The target was an acetyltransferase from Lactobacillales, possibly a single domain of the full protein, and the binder was a 68-residue minibinder.

Target sequence: MFLIKKLENPTQEEINCILDIWLNSNIEAHSFIPKDYWLNNYDDVKSALPKAELLVSYDLETITGFLGLIDGYIAGIFVKSKYRSLGIGSKLLDTAREHNNKLVLNVYSKNLKAIEFYSNNGFKKVKESIDLETNEPEYQFIWTKK

Starting binder sequence: DRERYRRMTPAELLAALDRVEAALFERFGEDAPHMSADDADDEEDRRLLELRSFLRYELFRRLGPPPI

Predicted structure:
């Protein structure tokens, strides 16, 4: 069974592990965006990760996925490819819901799997826009606790 | 006001966020990470806390939406 916990004061090794999951997940899921976009942002993301609340999924001592959270904004939910389809994404999301009455995220319109995941988890599309960094259409989704 | 931050690079946003966090630490010390704008007693403190939230949102919005 996977253990979810809030990672406080992450070590450099933990940051590097999470960053690798972030990089590989974005390259795989967002093939419509050049790989270099993610590679060029790598150092900035490394510096930014400690600014977010990190909910981390573990298999024993191995990090299998994480969720980045900022005042109710989901910066991302990321699961290592070999651990996908095991419910880790939903468990990370459920943990974020325990202490937040409203959650917000953006998702590229071409990422159909993510759109399906968030729709099936009670998120509703409230806005369409263009991501100026990539020039890709994106949706804003909101979940509100009933 | 907030328009200038939308034109910043991620590195510039991170630097701005560091400055806001330092100002909040000077005002609130170790309590600063746990405060929200709703906790503020005066308008200047409220504006700083709101700016921190905006900068965090803008920084992470640009670094990539969730891939799941």
């Amino acid at each position: 069974m996977f253990l979810i916990k809030k990672l406080e004061n992450p070590t450099q090794e933990e940051i590097n592990c999470i960053l690798d999951i972030w990089l590989n997940s974005n390259i795989e899921a967002h093939s419509f965006i050049p790989k270099d976009y993610w590679l060029n942002n790598y150092d900035d993301v490394k510096s930014a990760l400690p600014k977010a609340e990190l909910l981390v999924s573990y298999d024993l001592e191995t990090i299998t996925g994480f969720l980045g959270l900022i005042d109710g904004y989901i910066a991302g939910i990321f699961v290592k490819s070999k651990y996908r389809s095991l419910g880790i994404g939903s468990k990370l999301l459920d943990t974020a819901r325990e202490h937040n009455n409203k959650l917000v995220l953006n998702v590229y319109s071409k990422n159909l799997k993510a759109i399906e995941f968030y729709s099936n988890n009670g998120f509703k599309k409230v806005k369409e826009s263009i991501d100026l960094e990539t020039n890709e259409p994106e949706y804003q989704f909101i979940w509100t606790k009933k | 006001d907030r328009e200038r931050y939308r034109r910043m690079t991620p590195a510039e946003l991170l630097a701005a966020l560091d400055r806001v966090e330092a100002a909040l630490f000077e005002r609130f010390g170790e309590d600063a990470p746990h405060m929200s704008a709703d906790d503020a007693d005066d308008e200047e403190d409220r504006r700083l806390l709101e700016l921190r939230s905006f900068l965090r949102y803008e920084l992470f919005r640009r670094l990539g939406p969730p891939p799941i």

The site spanned helices, strands and loops of the target. In the starting design, the binder's second helix lay against target D44, S47 and K51, and its third helix ran past target A48, I70, D71 and Y73. The binder's C-terminal tail, residues 65 to 68, reached target Y108, G76, I77, F78 and F117. All structures and outcomes described here were computed, and none was measured. Each round modified the running best, initially the starting design, and was compared with it.

Round 1 tested L59N in the third helix, where the leucine rested against target A48. After L59N, the predicted affinity for the target was lower. The complex could not be modelled reliably, so no new contacts could be assigned. A polar amide probably suited this position less well than a hydrophobic side chain, and the starting design was retained.

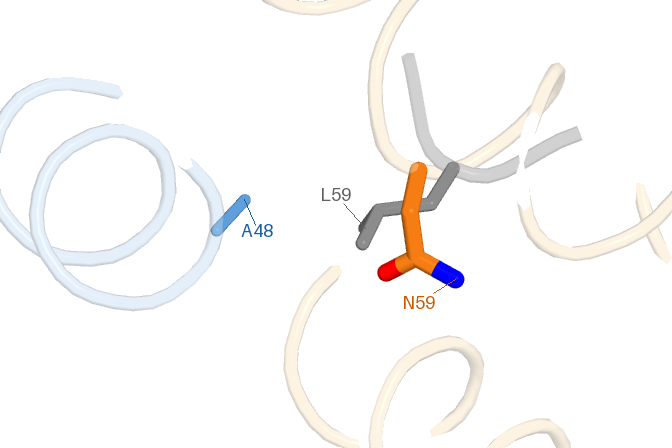
L59N beside target A48, with the old side chain in gray, the new one in orange and target residues in blue. Here and below, any dashes link polar atoms that lie close in one sampled model; only those that persist from model to model count as bonds in the text.

Round 2 combined S53H+R56K+Y57H+P66G. In the third helix, S53 hydrogen-bonded to target D71, R56 touched target I70 and paired with D71, and Y57 lay against target Y73. In the tail, P66 touched target G76. This mutant showed enhanced predicted binding and became the running best. H53 kept the bond to D71, H57 stayed on Y73, and K56 traded the salt bridge for a hydrogen bond to the backbone of target K51. G66 formed a backbone hydrogen bond with target A75, and binder I68 gained one with target I77. Glycine has the backbone NH that proline lacks, which may have helped the tail pair with the target strand, but no substitution could be credited individually.

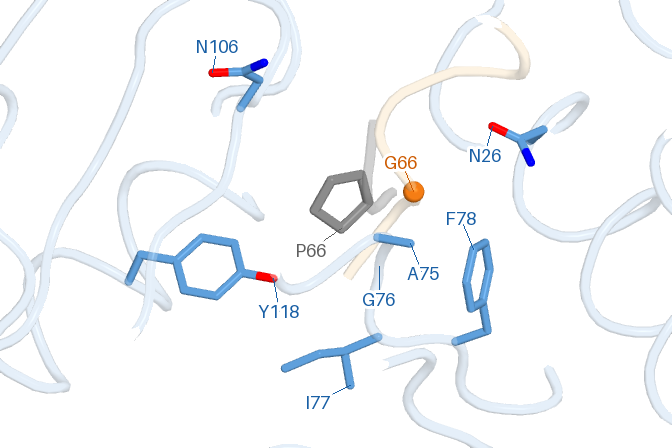
P66G with target N26, A75, G76, I77, F78, N106 and Y118.

Round 3 introduced P65R at the start of the tail, where the proline contacted target N106 and Y108. The substitution enhanced predicted affinity and was carried forward. R65 lay against target W38 and Y108, hydrogen-bonded to Y108, and formed salt bridges with target D131 and E138. Its backbone bonded to that of target A75, while the backbones of binder L63 and G64 gained bonds to target W22. A long cationic side chain apparently suited this mix of aromatic and acidic residues.

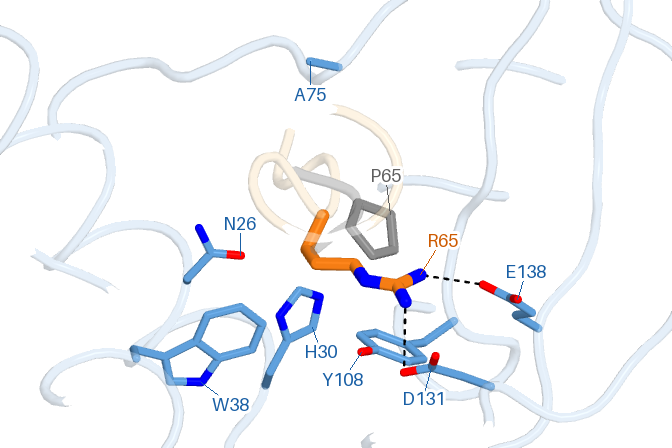
P65R with target W38, A75, Y108, D131 and E138.

Round 4 examined R65G+I68A. R65 held the aromatic and acidic contacts just described, and the terminal I68 sat against target I77, A114 and F117. The prediction flagged a large affinity loss, and neither change was kept. G65 only grazed the target, and A68 lay by target S25 with no backbone bond to I77. The tail seemed to have lost anchors at both ends, although their shares of the loss could not be separated.

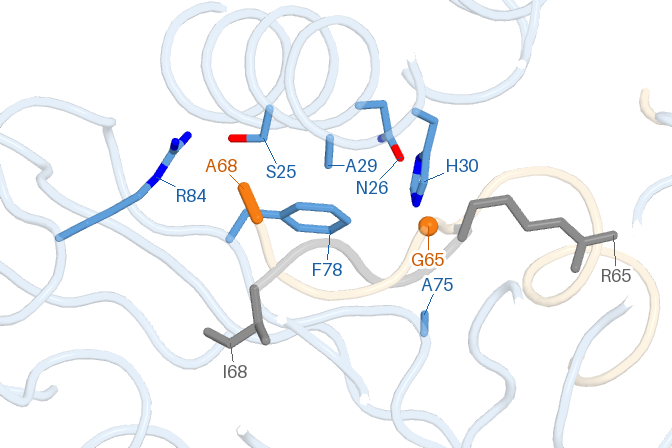
R65G+I68A with target S25, N26, A29, H30, A75 and F78.

Round 5 paired R61I+I68A. R61, in the third helix, touched target Y73, and I68 occupied its hydrophobic site by target I77 and F117. In short, predicted binding was much worse, and the pair was discarded. No dependable binding geometry emerged. The recurrence of I68A suggested that alanine was too small for that site, but R61I could also have contributed.

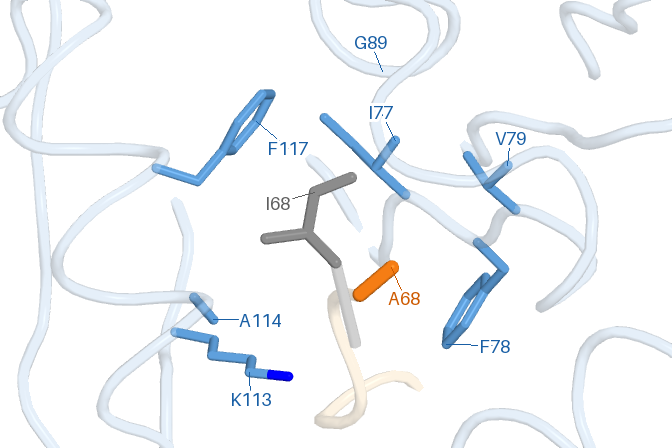
I68A with target I77, F78, V79, A114 and F117.

Round 6 tested F60T in the third helix, where the ring contacted target A48, K51, A52, I70 and A75. After F60T, predicted affinity was far lower, and the running best stood. T60 instead touched target Y73, I74 and A75. Binder L14 lost target D44 and A48, and binder H53 lost its hydrogen bond to target D71. These wider shifts suggested that the β-branched threonine changed how the helices were seated, so the cost need not have come from losing the ring itself.

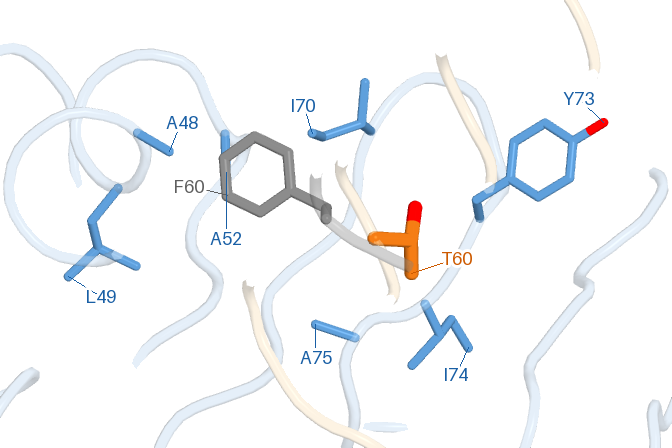
F60T with target A48, A52, I70, Y73, I74 and A75.

Round 7 combined L14H+K56Y+F60Y+P67L. L14, in the second helix, contacted target D44, S47, A48 and K51. K56 touched target I70 and the K51 backbone, F60 lay between target A48 and I70, and P67 rested on target S25, N26, A29, H30 and F78. The mutant's predicted binding was greatly diminished, and it was set aside. Its placement on the target was uncertain, leaving no contacts from which to identify the cause.

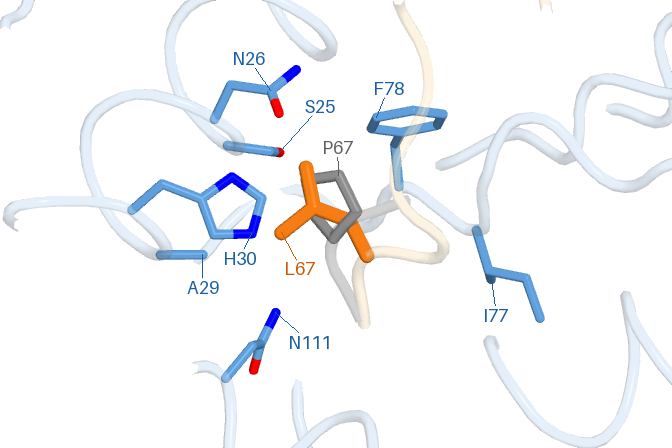
P67L with target S25, N26, A29, H30 and F78.

Round 8 introduced L63D+I68E. L63, near the end of the third helix, contacted target N41, D44 and V45, and I68 contacted target I77, A114 and F117. These substitutions sharply reduced predicted affinity and were not adopted. No reliable complex was obtained. Plausibly, D63 was repelled by target D44, or the charge of E68 was poorly accommodated among nonpolar residues, or both.

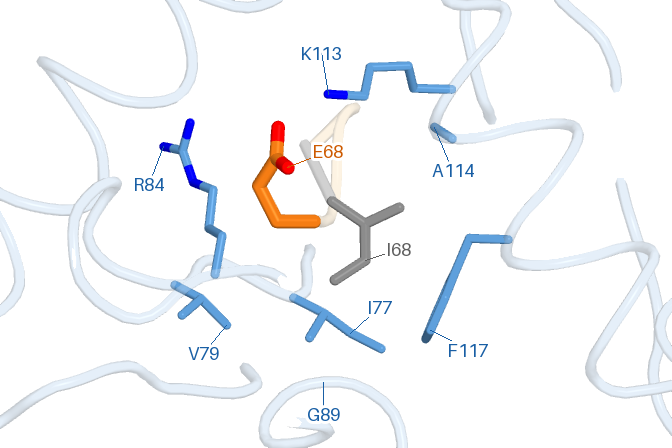
I68E with target I77, V79, K113, A114 and F117.

Round 9 examined A11S+F60G. A11, in the second helix, only brushed target D44, whereas F60 made broad contact around target A48 and I70. The prediction flagged an affinity gain, and the pair entered the running best. S11 hydrogen-bonded to D44, and G60 made only glancing contact. Binder H57 gained a bond to the backbone of target D71, and binder R61 reached target N106. The ring was therefore dispensable in this context. Glycine may have let the helix settle in a way that threonine did not, although its effect was not isolated from that of S11.

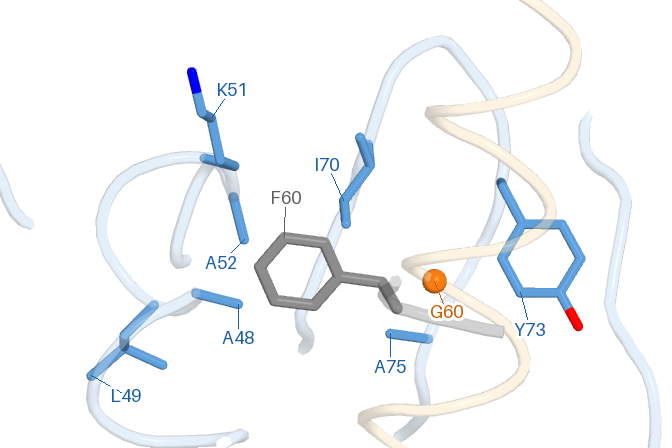
F60G with target A48, K51, A52, I70, Y73 and A75.

Round 10 tested L59I, with the leucine then touching target A48 and K51. In brief, predicted binding was better, and the substitution was carried forward. I59 scarcely reached A48, while binder L63 regained a contact with target N41 that had lapsed in the previous round. The contacts did not readily explain the gain. Together with L59N, it suggested that hydrophobic character and shape mattered more here than direct contact.

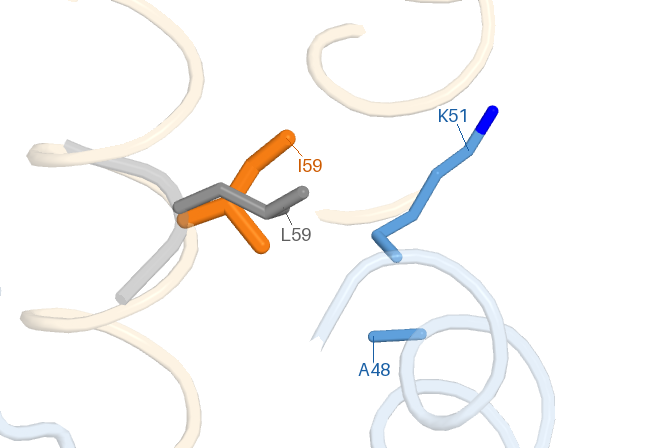
L59I with target A48 and K51.

Round 11 introduced E21D in the second helix, where the glutamate formed a salt bridge with target K51. After E21D, predicted affinity was about the same, and the running best was unchanged. The shorter D21 made no stable target contact. The bridge was apparently expendable, perhaps because binder D18 also paired with K51.

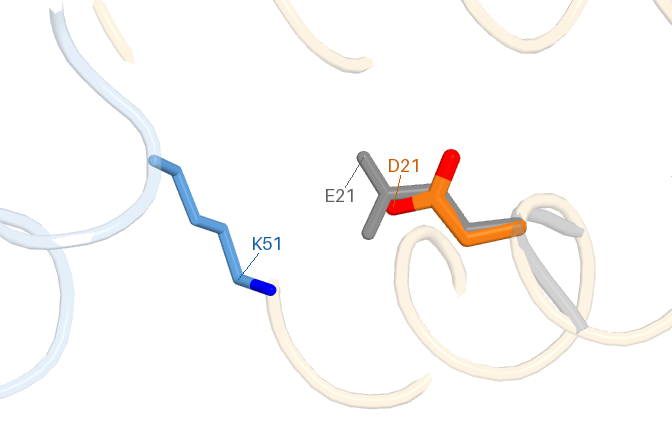
E21D with target K51.

Round 12 combined H53A+H57Y+R65K+G66P. H53 bonded to target D71, and H57 bonded to its backbone and touched target Y73. R65 by then hydrogen-bonded to target Y37 and Y108 and paired with target D131 and E133, and both R65 and G66 bonded to the target A75 backbone. Predicted binding of this mutant was strongly diminished, and it was dropped. A53 made no lasting contact, and Y57 bonded to target N106 and Q140 instead of D71. K65 formed salt bridges with D131 and target E138 but lost the tyrosine hydrogen bonds, and neither K65 nor P66 bonded to A75. Positive charge at position 65 was thus not enough to offset the combined losses.

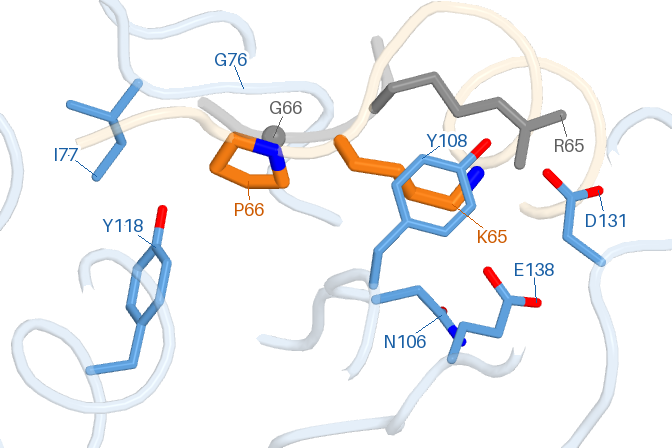
R65K+G66P with target G76, N106, Y108, Y118, D131 and E138.

Round 13 paired L14I+H57I. L14 lay against target S47, A48 and K51, and H57 engaged target D71 and Y73. The substitutions reduced predicted affinity and were not retained. I14 touched only target D44, and I57 kept Y73 but lost D71, having no side-chain group able to hydrogen-bond. Either change could have accounted for the decline.

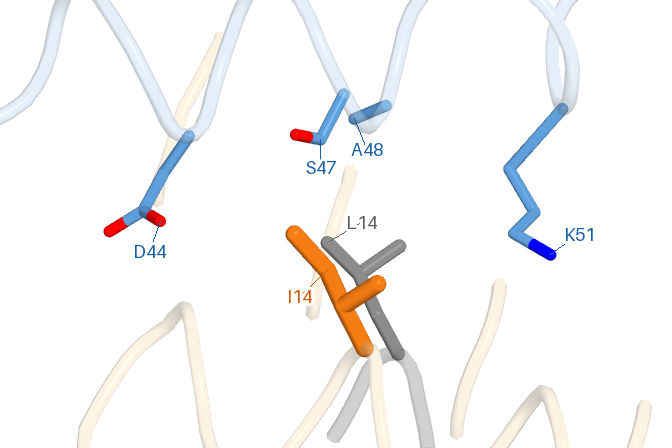
L14I with target D44, S47, A48 and K51.

Round 14 examined L17W+K56W+P67L+I68L. L17 touched target K51, K56 touched target I70 and D71, P67 rested between target S25 and F78, and I68 lay against target I77 and F117. The prediction flagged a severe affinity loss, and the running best stood. The binder could not be positioned with confidence. The bulky tryptophans or the reshaped tail may have been responsible.

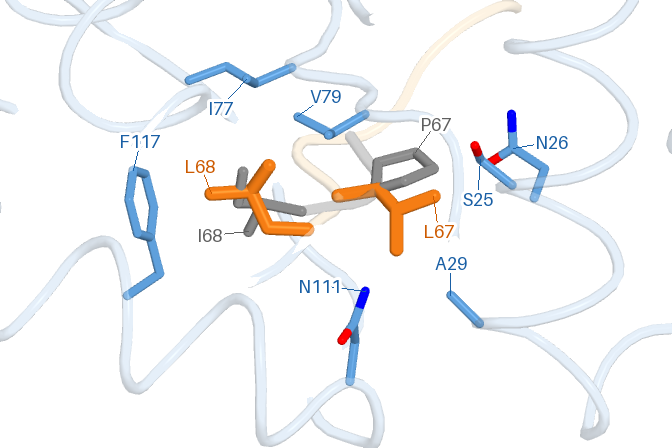
P67L+I68L with target S25, N26, A29, I77 and F117.

Round 15 tested H57F alone, replacing the histidine that bonded to the target D71 backbone and lay against target Y73. Put briefly, predicted binding was far worse, and the histidine was kept. F57 contacted target G72, Y73 and V104 but no longer engaged D71. Tyrosine and isoleucine had also kept Y73 while losing D71, so the likely requirement was a compact ring able to make that hydrogen bond.

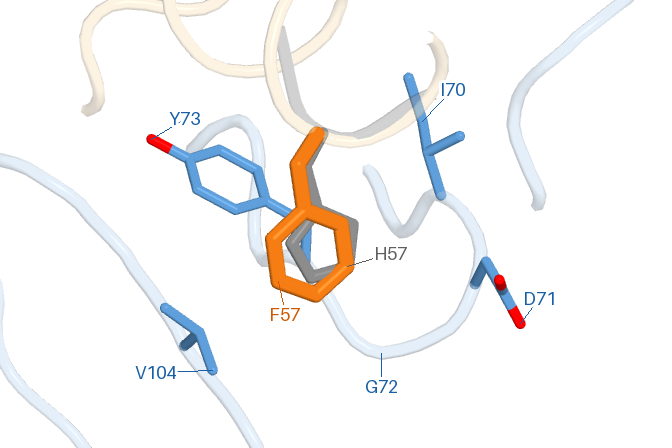
H57F with target I70, D71, G72, Y73 and V104.

Round 16 combined L17Y+E21L+K56H+G66A. L17 and E21 both engaged target K51, K56 touched target I70 and D71, and G66 bonded to the target A75 backbone. After these substitutions, predicted affinity was lower, and none was adopted. Y17 stayed on K51, L21 made no persistent contact, and H56 exchanged D71 for a bond to the K51 backbone. A66 kept the A75 bond and also reached target V107 and Y118. The contacts pointed to no clear cause, although binder H57 lost some of its contact with D71.

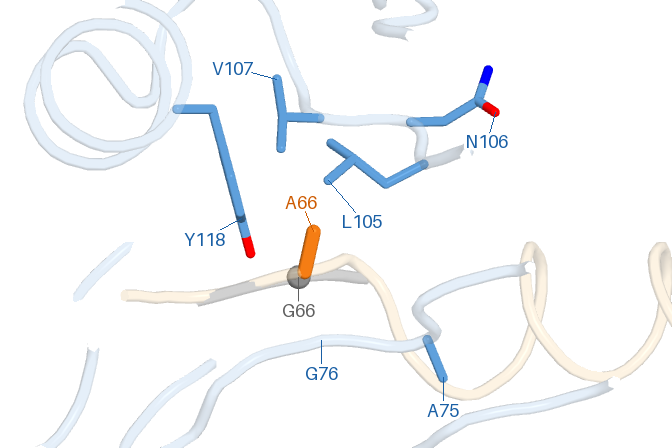
G66A with target A75, G76, V107 and Y118.

Round 17 introduced P67D, where the proline rested on target S25, N26, A29 and F78. The mutant showed diminished predicted binding and was not kept. D67 hydrogen-bonded to S25 and N26, and its backbone bonded to target N111. However, binder L63 lost target N41 and D44, and binder G64 lost its bond to target W22. The new polar contacts probably did not repay the cost of desolvating a carboxylate and giving up proline's rigidity.

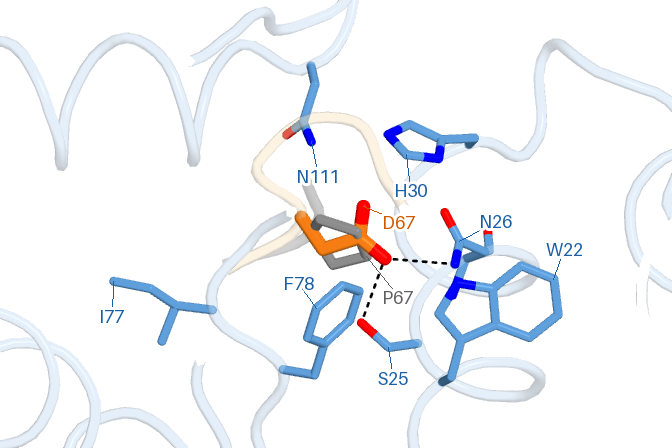
P67D with target W22, S25, N26, F78 and N111.

Round 18 combined L14F+R61N+G64I+R65F. L14 contacted target S47, A48 and K51, and R61 touched target Y73 and N106 and paired with target D131 and E138. The G64 backbone bonded to target W22 and N26, and R65 held its aromatic and acidic partners. The substitutions greatly reduced predicted affinity and were discarded. No trustworthy complex was modelled. Removing both arginines from the acidic patch was a plausible cause, as was added bulk at position 14 or 64.

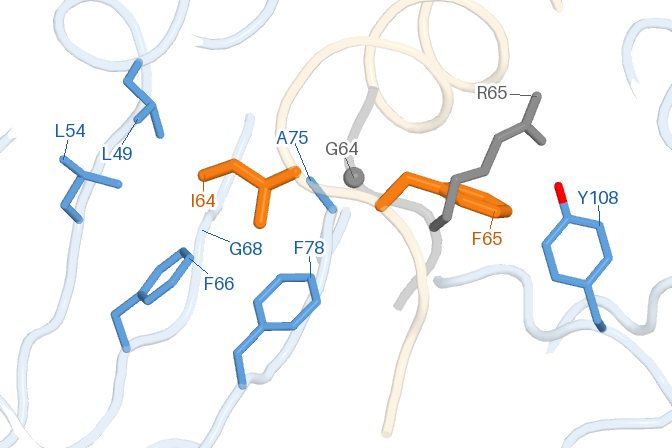
G64I+R65F with target L49, L54, F66, A75, F78 and Y108.

The best design overall was that of round 10, carrying A11S+S53H+R56K+Y57H+L59I+F60G+P65R+P66G. It was predicted to bind far better than the starting design, and its interface was modelled with confidence.

Final binder sequence: DRERYRRMTPSELLAALDRVEAALFERFGEDAPHMSADDADDEEDRRLLELRHFLKHEIGRRLGRGPI

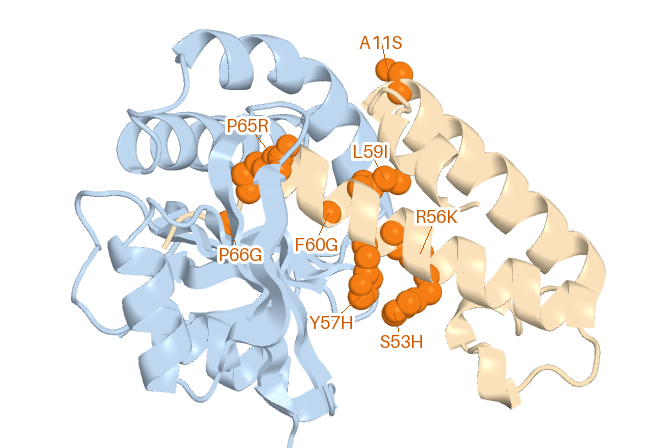
The whole final complex, with the target in pale blue, the binder in pale orange and side chains that differ from the start as orange spheres.

The predictions favored an interface carried by the binder's third helix and tail. The clearest preferences, each tested singly, were arginine at 65 for the aromatic and acidic residues around target Y108 and D131, histidine at 57 for target D71 and Y73, isoleucine at 59, and proline at 67 against target A29 and F78. Combined substitutions gave less direct support for glycine at 66, with its backbone NH free for target A75, and isoleucine at 68 against target I77 and F117. The same applied to histidine at 53, arginine at 61, leucine at 14 and 63, and serine at 11 together with glycine at 60. The salt bridge from position 21 appeared optional. The predictions argued against asparagine at 59, threonine at 60, phenylalanine at 57 and aspartate at 67, and more tentatively against acidic residues at 63 and 68 or small side chains at 65 and 68.